A protein surface that mixes aromatic rings, charged side chains and exposed backbone makes conflicting demands on a binder. Covering the rings releases ordered water, but every polar group buried along with them needs a new partner to replace the water it loses. This was the problem posed by a patch of helix and loop on a DUF3263 domain-containing protein from Mycobacteriaceae, against which an 86-residue minibinder was varied. All structures and binding effects described here were predicted by computation, and none was measured at the bench.

Target sequence: MLLQERETTMHLDWYDRGILTFVLGCATGAEPSNDASLAQFGITTPRVMRRFDAVLDAVRSHQFPLDDADLTLVHQAVDYRDHMPRTG

Starting binder: MSERIKELLRELLEALKKRDIKAAKKIVKALRKAVEEEGEDDDYLNTFLFQAEKLLKEYESGGDASDISKEQIKAFMEAIRRLLEQ

A model of the two together, with the target as the first chain:
């Protein structure tokens, strides 16, 4: 599951943090290539982006305080998604 | 996820607890084989396996990744526990 702790500051697990960090490393308005996604995670870009969206939706639904690093990462990821043109 | 894969994950968890990297490498190879033979398609498991293979490959000859390996080992143990709770 995305959120591990319920009592104090919540944190993303390594997989979800890795997904967000990887996608945010791409140029603004772009998605990672399939080659990059396969090299980093062993899965295709559509699967990476599906997980990216799921992480953000889960964080929004729970509304728990994240530590500073994860909060910054989530804010950047939300901004990225809000400014993302539709891609095919 | 099959009992074979779950059993391998439990063995991997124990090897990582003991920091037995040689055993971990052997178990990861067996896990890769099981995943491929069974056609296991879970993204979390496949990404975990891919990342474990990358890390253990870096460690295979040098033995110089000890500081990075501590955090990665902890993350891998966390991931295994979650996979087994599913």
């Amino acid at each position: 599951m995305l959120l591990q702790e319920r009592e104090t500051t919540m944190h993303l697990d390594w997989y979800d943090r890795g997904i967000l960090t990887f996608v945010l490393g791409c140029a603004t308005g772009a998605e990672p290539s399939n080659d990059a996604s396969l090299a980093q995670f062993g899965i295709t870009t559509p699967r990476v982006m599906r997980r990216f969206d799921a992480v953000l939706d889960a964080v929004r639904s729970h509304q728990f305080p994240l530590d500073d690093a994860d909060l910054t990462l989530v804010h950047q990821a939300v901004d990225y998604r809000d400014h993302m043109p539709r891609t095919g | 996820m099959s009992e074979r894969i779950k059993e391998l994950l439990r063995e991997l968890l124990e090897a990582l607890k003991k920091r037995d990297i040689k055993a971990a490498k052997k178990i990861v190879k067996a896990l890769r084989k099981a995943v491929e033979e069974e056609g296991e398609d879970d993204d979390y498991l496949n990404t975990f396996l891919f990342q474990a293979e990358k890390l253990l490959k870096e460690y295979e000859s040098g033995g110089d990744a000890s500081d990075i390996s501590k955090e990665q080992i902890k993350a891998f143990m966390e991931a295994i526990r979650r996979l087994l709770e599913q």

The starting design, for which no reliable binding pose was obtained, served as the first lead. Each candidate was made from the current lead and compared with it. Residues belong to the binder unless they are identified as the target's.

The first candidate changed glutamate 78 to leucine in helix 4, where no contacts could yet be assigned. Predicted affinity was essentially unchanged. Exchanging this charge for a hydrophobic side chain left the pose as uncertain as before, and the starting design remained the lead.

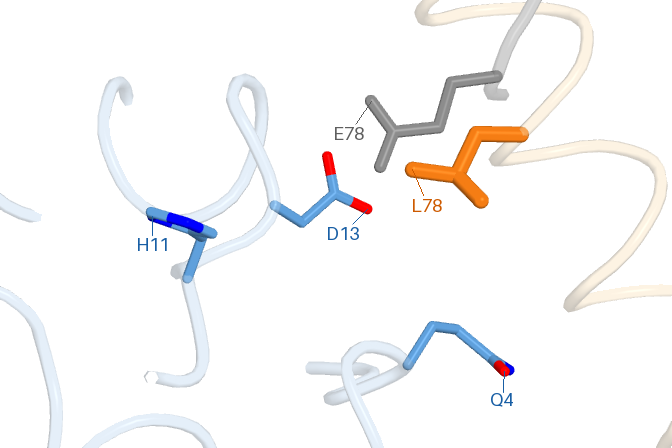
Glutamate 78 to leucine near target Gln4, His11 and Asp13, with the old side chain in gray, the new one in orange and target residues in blue. The close-ups each come from a single predicted structure, whose polar contacts are dashed; only those that persist from model to model count as bonds in the text.

The next candidate combined threonine 47 to alanine with phenylalanine 50 to histidine, both in helix 3 and both without known partners. The result was a predicted gain, and it became the current lead. A defined pose emerged, in which Ala47 rested against target Tyr15, while His50 hydrogen-bonded to the backbone of target Ala39 and lay against target Phe41 and Gly42. A small side chain may have let the helix approach closely and a polar ring may have fixed its position, but their contributions could not be separated here.

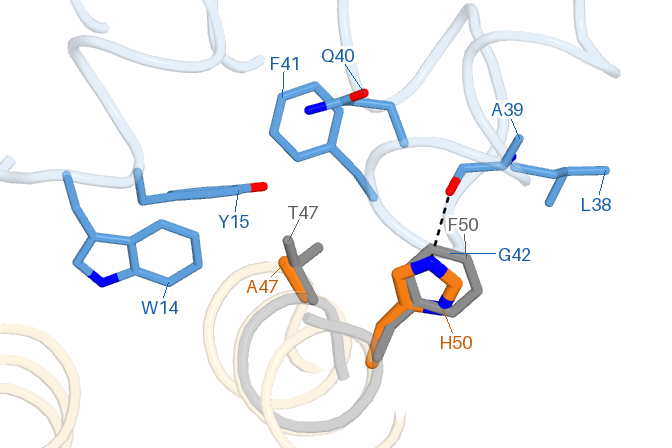
Threonine 47 to alanine and phenylalanine 50 to histidine, with target Trp14, Tyr15 and Leu38 through Gly42.

Asparagine 46, which only grazed target Phe41 and Ile43 from helix 3, was then changed to isoleucine. This candidate was superior by the score and took over as lead. Ile46 packed against target Ile43, and Ala47 now reached target Phe41 as well. A hydrocarbon side chain probably suited these nonpolar neighbors better than an amide, which is costly to strip of water.

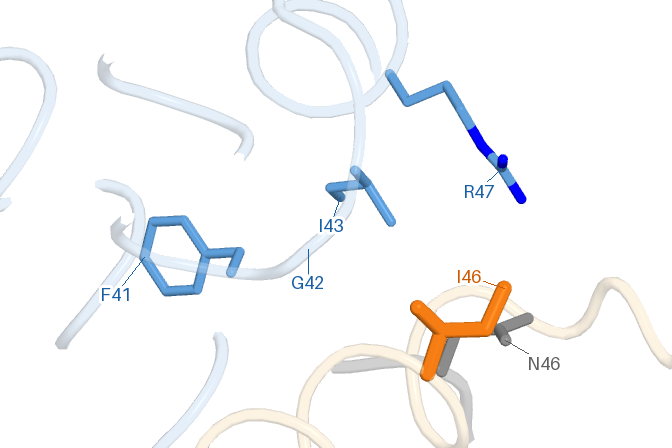
Asparagine 46 to isoleucine, with target Phe41, Gly42, Ile43 and Arg47.

Changing isoleucine 46 to serine replaced the side chain that met target Ile43. Predicted affinity fell sharply. Ser46 made only glancing contact with target Phe41 and Ile43, and Ala47 lost its contact with target Phe41. A new hydrogen bond from Glu78 to target His11 did not compensate. Serine was presumably too small and polar to cover this patch, and Ile46 was kept.

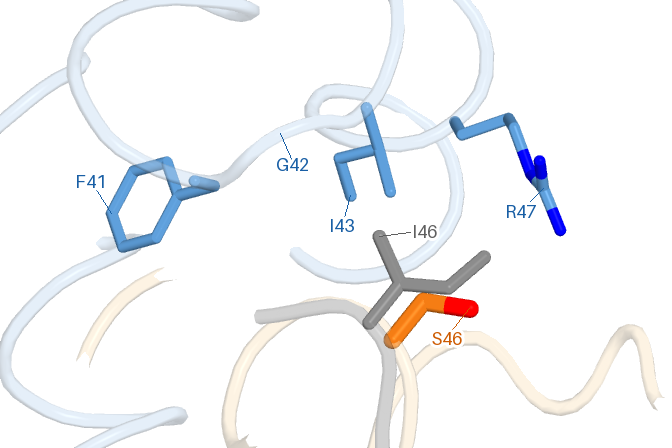
Isoleucine 46 to serine, with target Phe41, Gly42, Ile43 and Arg47.

Farther along helix 3, lysine 54, which brushed target Ala39 and Gln40, was changed to isoleucine. The substitution was predicted to be helpful and was carried forward. Ile54 itself had only marginal contact with target Ala39, so the contacts did not explain the gain.

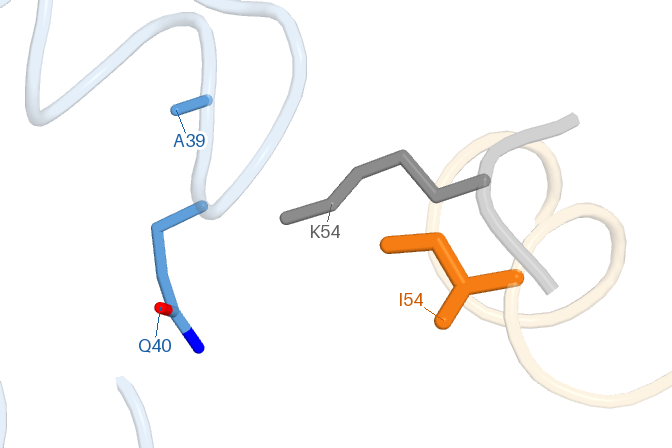
Lysine 54 to isoleucine, with target Ala39 and Gln40.

In the current lead, isoleucine 46 lay against both Gly42 and Ile43 of the target, and the next candidate changed it to leucine. This gave a predicted loss and was set aside. Leu46 still met target Ile43 but no longer target Gly42, and binder Asp43 also lost its packing against target Ile43. Since the two isomers differ in where they branch, the position appeared to depend on shape as well as hydrophobicity.

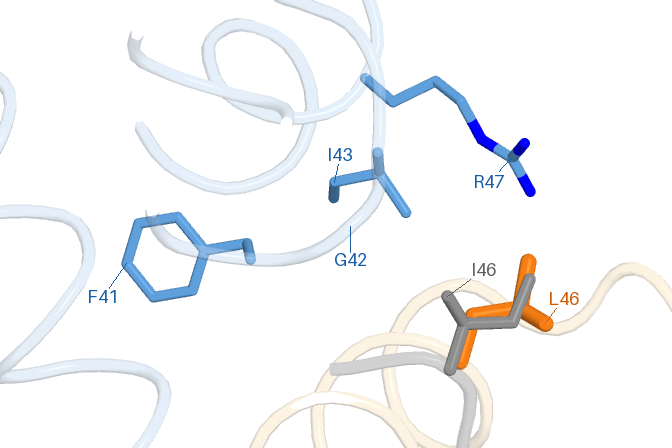
Isoleucine 46 to leucine, with target Phe41, Gly42, Ile43 and Arg47.

Another candidate changed tyrosine 44 to tryptophan. This helix 3 tyrosine hydrogen-bonded to target Asp13 and Trp14 and packed against both, as well as target Tyr15. The candidate was far inferior by the score and was discarded. Trp44 kept a hydrogen bond to target Asp13 and packing with the two aromatic residues, but lost the bond to target Trp14. Elsewhere, the backbone hydrogen bond between Asp41 and target Arg47 disappeared, as did the contact of Ala79 with target Trp14. The larger ring probably could not reproduce tyrosine's polar geometry and displaced its neighbors.

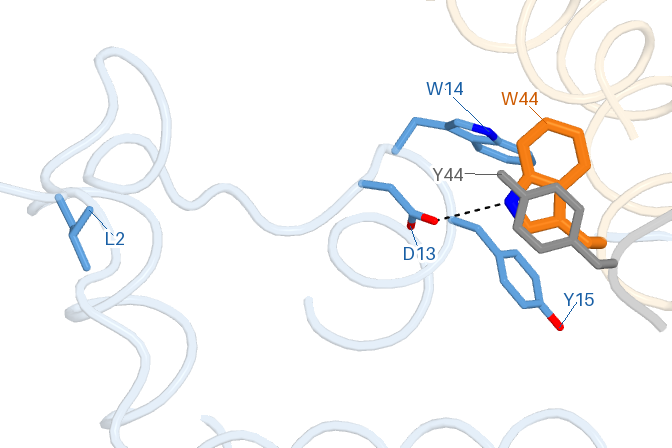
Tyrosine 44 to tryptophan, with target Leu2, Asp13, Trp14 and Tyr15.

In helix 4, alanine 75 to isoleucine was paired with glutamate 85 to alanine. Ala75 scarcely reached target Trp14, and Glu85 had no persistent partner on the target. Predicted affinity rose, and both substitutions entered the lead. Ile75 packed against target Trp14, while Ala85 remained out of contact. Fuller burial of the indole ring was a plausible explanation, although neither substitution was tested alone.

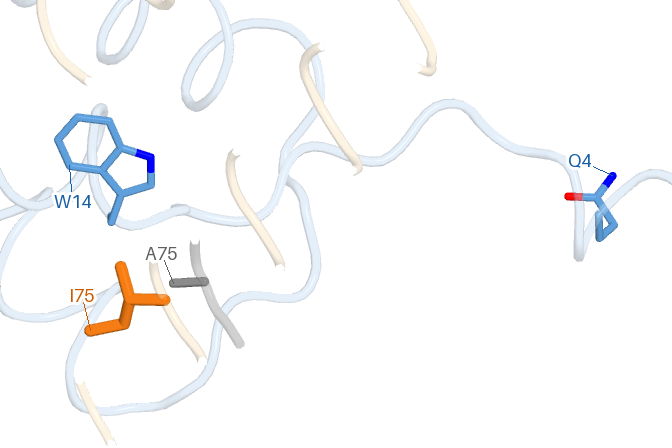
Alanine 75 to isoleucine, with target Gln4 and Trp14.

The following candidate changed alanine 47 to arginine and histidine 50 to tyrosine. Ala47 had sat against target Tyr15 and Phe41, while His50 by now hydrogen-bonded to the backbone of target Leu38 and Ala39 and packed along target Ala39 through Gly42. A large predicted loss followed, and the lead was retained. No dependable pose remained. Arginine may have crowded the aromatic rings, or tyrosine may have failed to match the backbone, and either could have been sufficient.

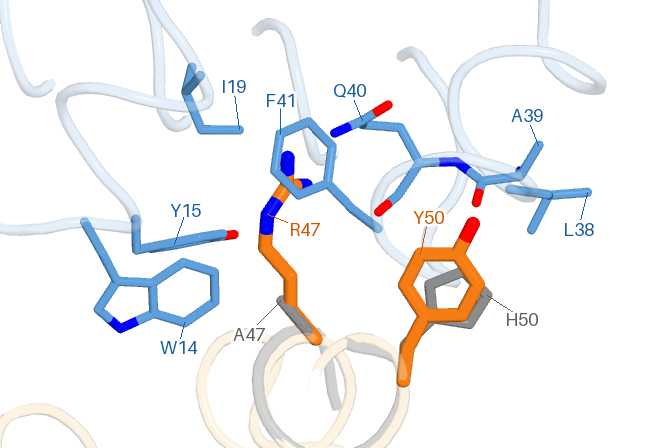
Alanine 47 to arginine and histidine 50 to tyrosine, laid onto the earlier design's pose, with target Trp14, Tyr15, Ile19 and Leu38 through Phe41.

Leucine 56 to valine in helix 3 was combined with phenylalanine 76 to tryptophan in helix 4, neither original residue having a lasting contact with the target. Together they were predicted to be harmless, but offered no advantage and were not adopted. The new side chains also stayed clear of the target, which probably accounted for the indifference.

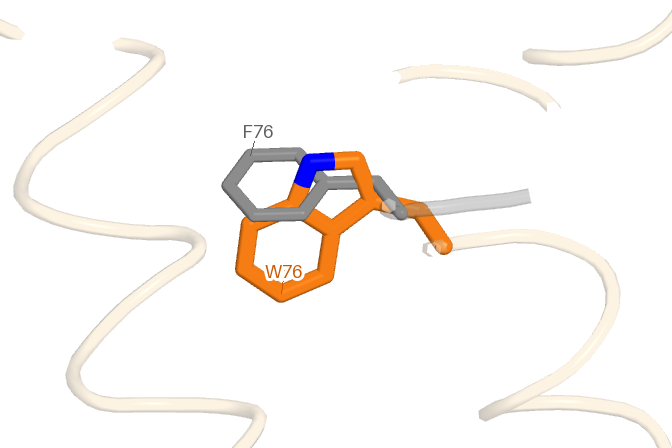
Phenylalanine 76 to tryptophan, with no target residue close enough to be drawn.

Alanine 47, between target Tyr15 and Phe41, was next changed to valine, together with arginine 82 to lysine in helix 4, where the arginine formed a salt bridge with target Asp13. The candidate was about level by the score, so the lead stood. Lys82 preserved the salt bridge. Val47 added contacts with target Trp14 and Ile43, but Gln51 lost its packing against target Trp14. Slightly more bulk thus seemed tolerable at position 47, perhaps trading one contact for others.

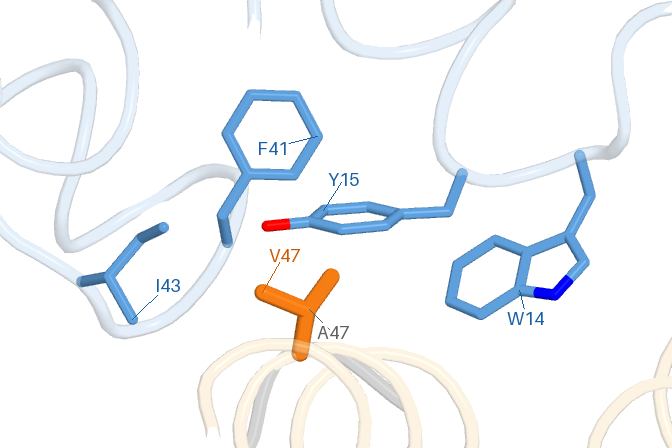
Alanine 47 to valine, with target Trp14, Tyr15, Phe41 and Ile43.

A single substitution, histidine 50 to phenylalanine, restored the starting residue at the position that bonded to the backbone of target Leu38 and Ala39. It was predicted to be very harmful, and His50 stayed. Phe50 packed against the same four target residues, Ala39 through Gly42, but made neither hydrogen bond. Histidine's value therefore appeared to lie in its ring nitrogens, since a purely hydrocarbon ring would cover the backbone without satisfying it.

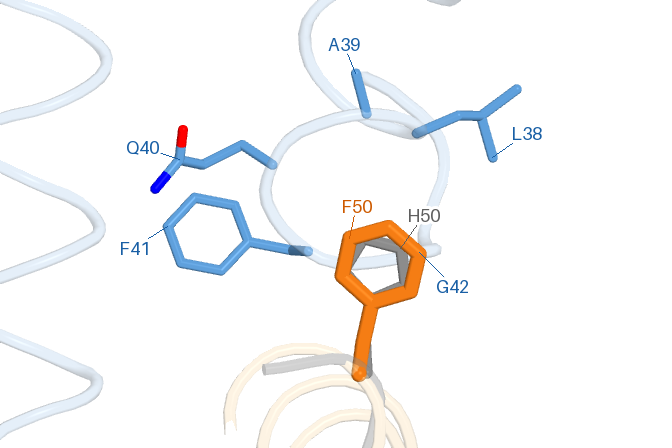
Histidine 50 to phenylalanine, with target Leu38, Ala39, Gln40, Phe41 and Gly42.

Tyrosine 44 to phenylalanine was then tried with arginine 82 to lysine. The tyrosine had hydrogen-bonded to target Asp13 and Trp14, and the arginine had paired with the same aspartate. Predicted affinity dropped steeply, and the candidate was rejected. Phe44 still lay against target Trp14 and Tyr15 but lost both hydrogen bonds and its packing with target Asp13. Because Lys82 kept its salt bridge and had been tolerated alongside Val47, the missing hydroxyl was the likelier cause.

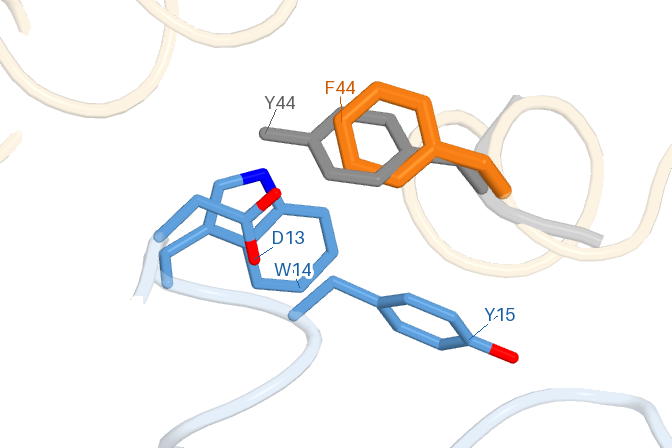
Tyrosine 44 to phenylalanine, with target Asp13, Trp14 and Tyr15.

Two charged positions were changed together in aspartate 43 to leucine and arginine 82 to alanine. Asp43, in helix 3, had packed against target Arg47 and formed a salt bridge with it, while Arg82 bridged to target Asp13. This candidate proved greatly inferior by the score and was dropped. Its pose could no longer be placed with confidence. Removing two ion pairs probably left too little to orient the helices, though the share of each was unknown.

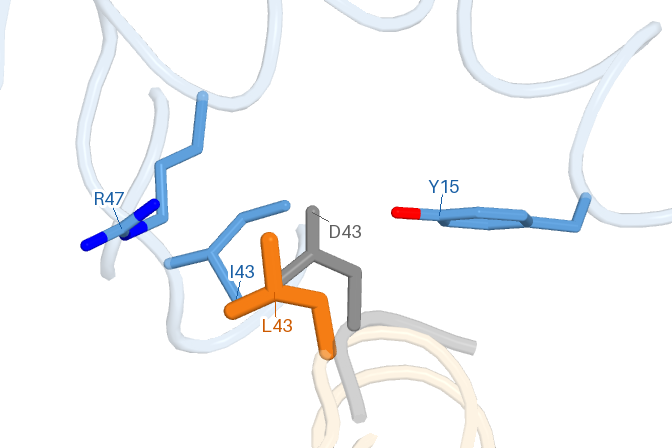
Aspartate 43 to leucine, with target Tyr15, Ile43 and Arg47.

Aspartate 43, the partner of target Arg47, was also changed on its own, to glycine. The outcome was a predicted loss, and the aspartate was retained. Gly43 made no salt bridge and only skimmed target Tyr15 and Arg47. The missing charge was a likely cause, and glycine's flexibility may also have destabilized the helix.

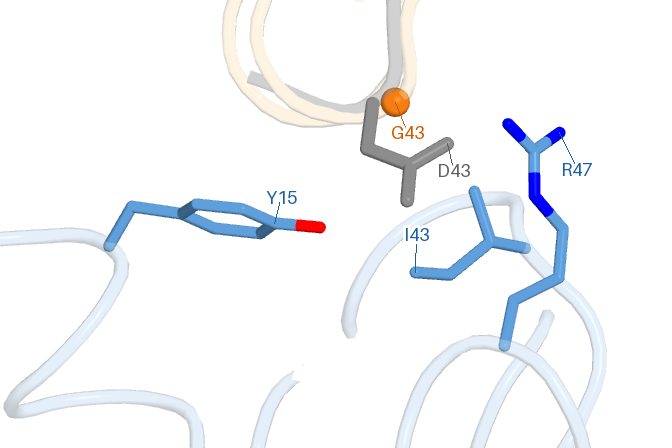
Aspartate 43 to glycine, with target Tyr15, Ile43 and Arg47.

Serine 61 of helix 3, which had no stable contact with the target, was changed to alanine. There was no appreciable predicted gain or loss, and the lead was unchanged. Ala61 was likewise uninvolved in the interface, consistent with the neutral result.

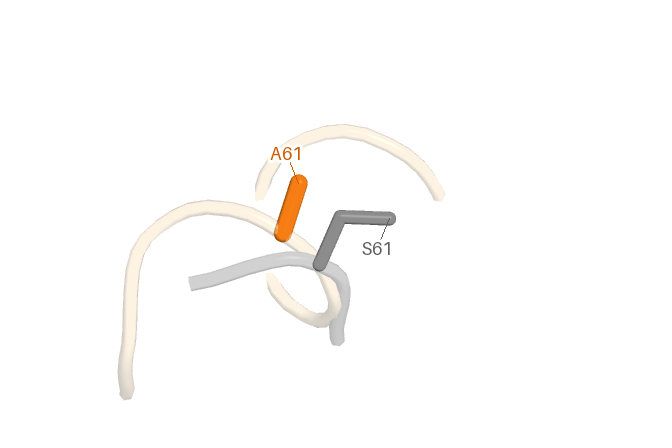
Serine 61 to alanine, with no target residue near enough to be shown.

A further candidate joined aspartate 43 to glutamate with tyrosine 44 to tryptophan, altering the partner of target Arg47 and the ring that engaged target Asp13, Trp14 and Tyr15. The pair was predicted to be strongly harmful and was not kept. Glu43 maintained the salt bridge, but Trp44 again lacked the hydrogen bond to target Trp14. Helix 4 also lost the packing of Ile75 and Ala79 against target Trp14 and the bridge from Arg82 to target Asp13. Tryptophan alone had already caused a large predicted loss, so it probably dominated, leaving the effect of glutamate unresolved.

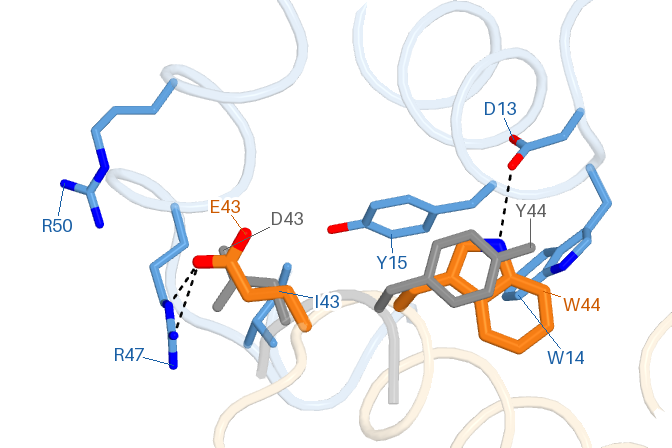
Aspartate 43 to glutamate and tyrosine 44 to tryptophan, with target Asp13, Trp14, Tyr15, Ile43, Arg47 and Arg50.

The best design overall was thus the lead carrying Ile46, Ala47, His50, Ile54, Ile75 and Ala85. It was far superior to the start by the score, and its interface was predicted with confidence.

Final binder: MSERIKELLRELLEALKKRDIKAAKKIVKALRKAVEEEGEDDDYLIAFLHQAEILLKEYESGGDASDISKEQIKIFMEAIRRLLAQ

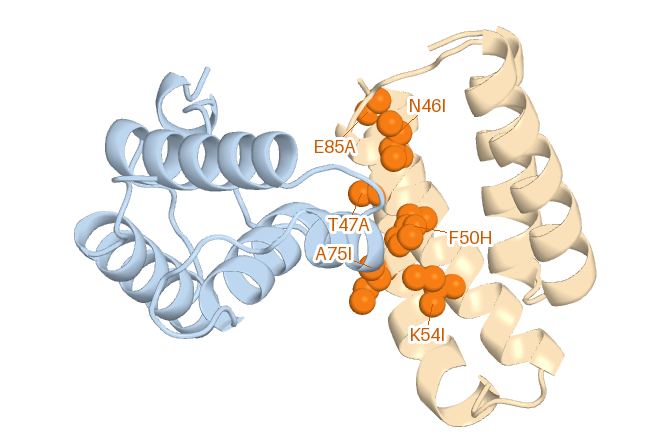
The final complex, with the target in pale blue, the binder in pale orange and side chains that differ from the start as orange spheres.

The predictions favored a binder that covered this target's hydrophobic groups while pairing the polar groups beside them, chiefly through helix 3. Position 44 called for tyrosine, hydrogen-bonded to target Asp13 and Trp14, and position 50 for histidine, bonded to the backbone of target Leu38 and Ala39. Isoleucine was preferred at 46, against target Gly42 and Ile43, and a small nonpolar residue fitted at 47, against target Tyr15 and Phe41. Phe48, Gln51, Ile75 and Ala79 surrounded target Trp14, with Gln51 also bonding to the backbone of target Gln40. Complementary charges completed the modelled interface: Asp41, in a loop, and Asp43 engaged target Arg47, and arginine or lysine at 82 met target Asp13. Ile54 was favored for reasons that remained unclear. The changes to avoid, by these predictions, were other aromatic rings at 44, phenylalanine at 50, serine or leucine at 46, joint enlargement of 47 and 50, and removal of the charge at 43, alone or together with that at 82.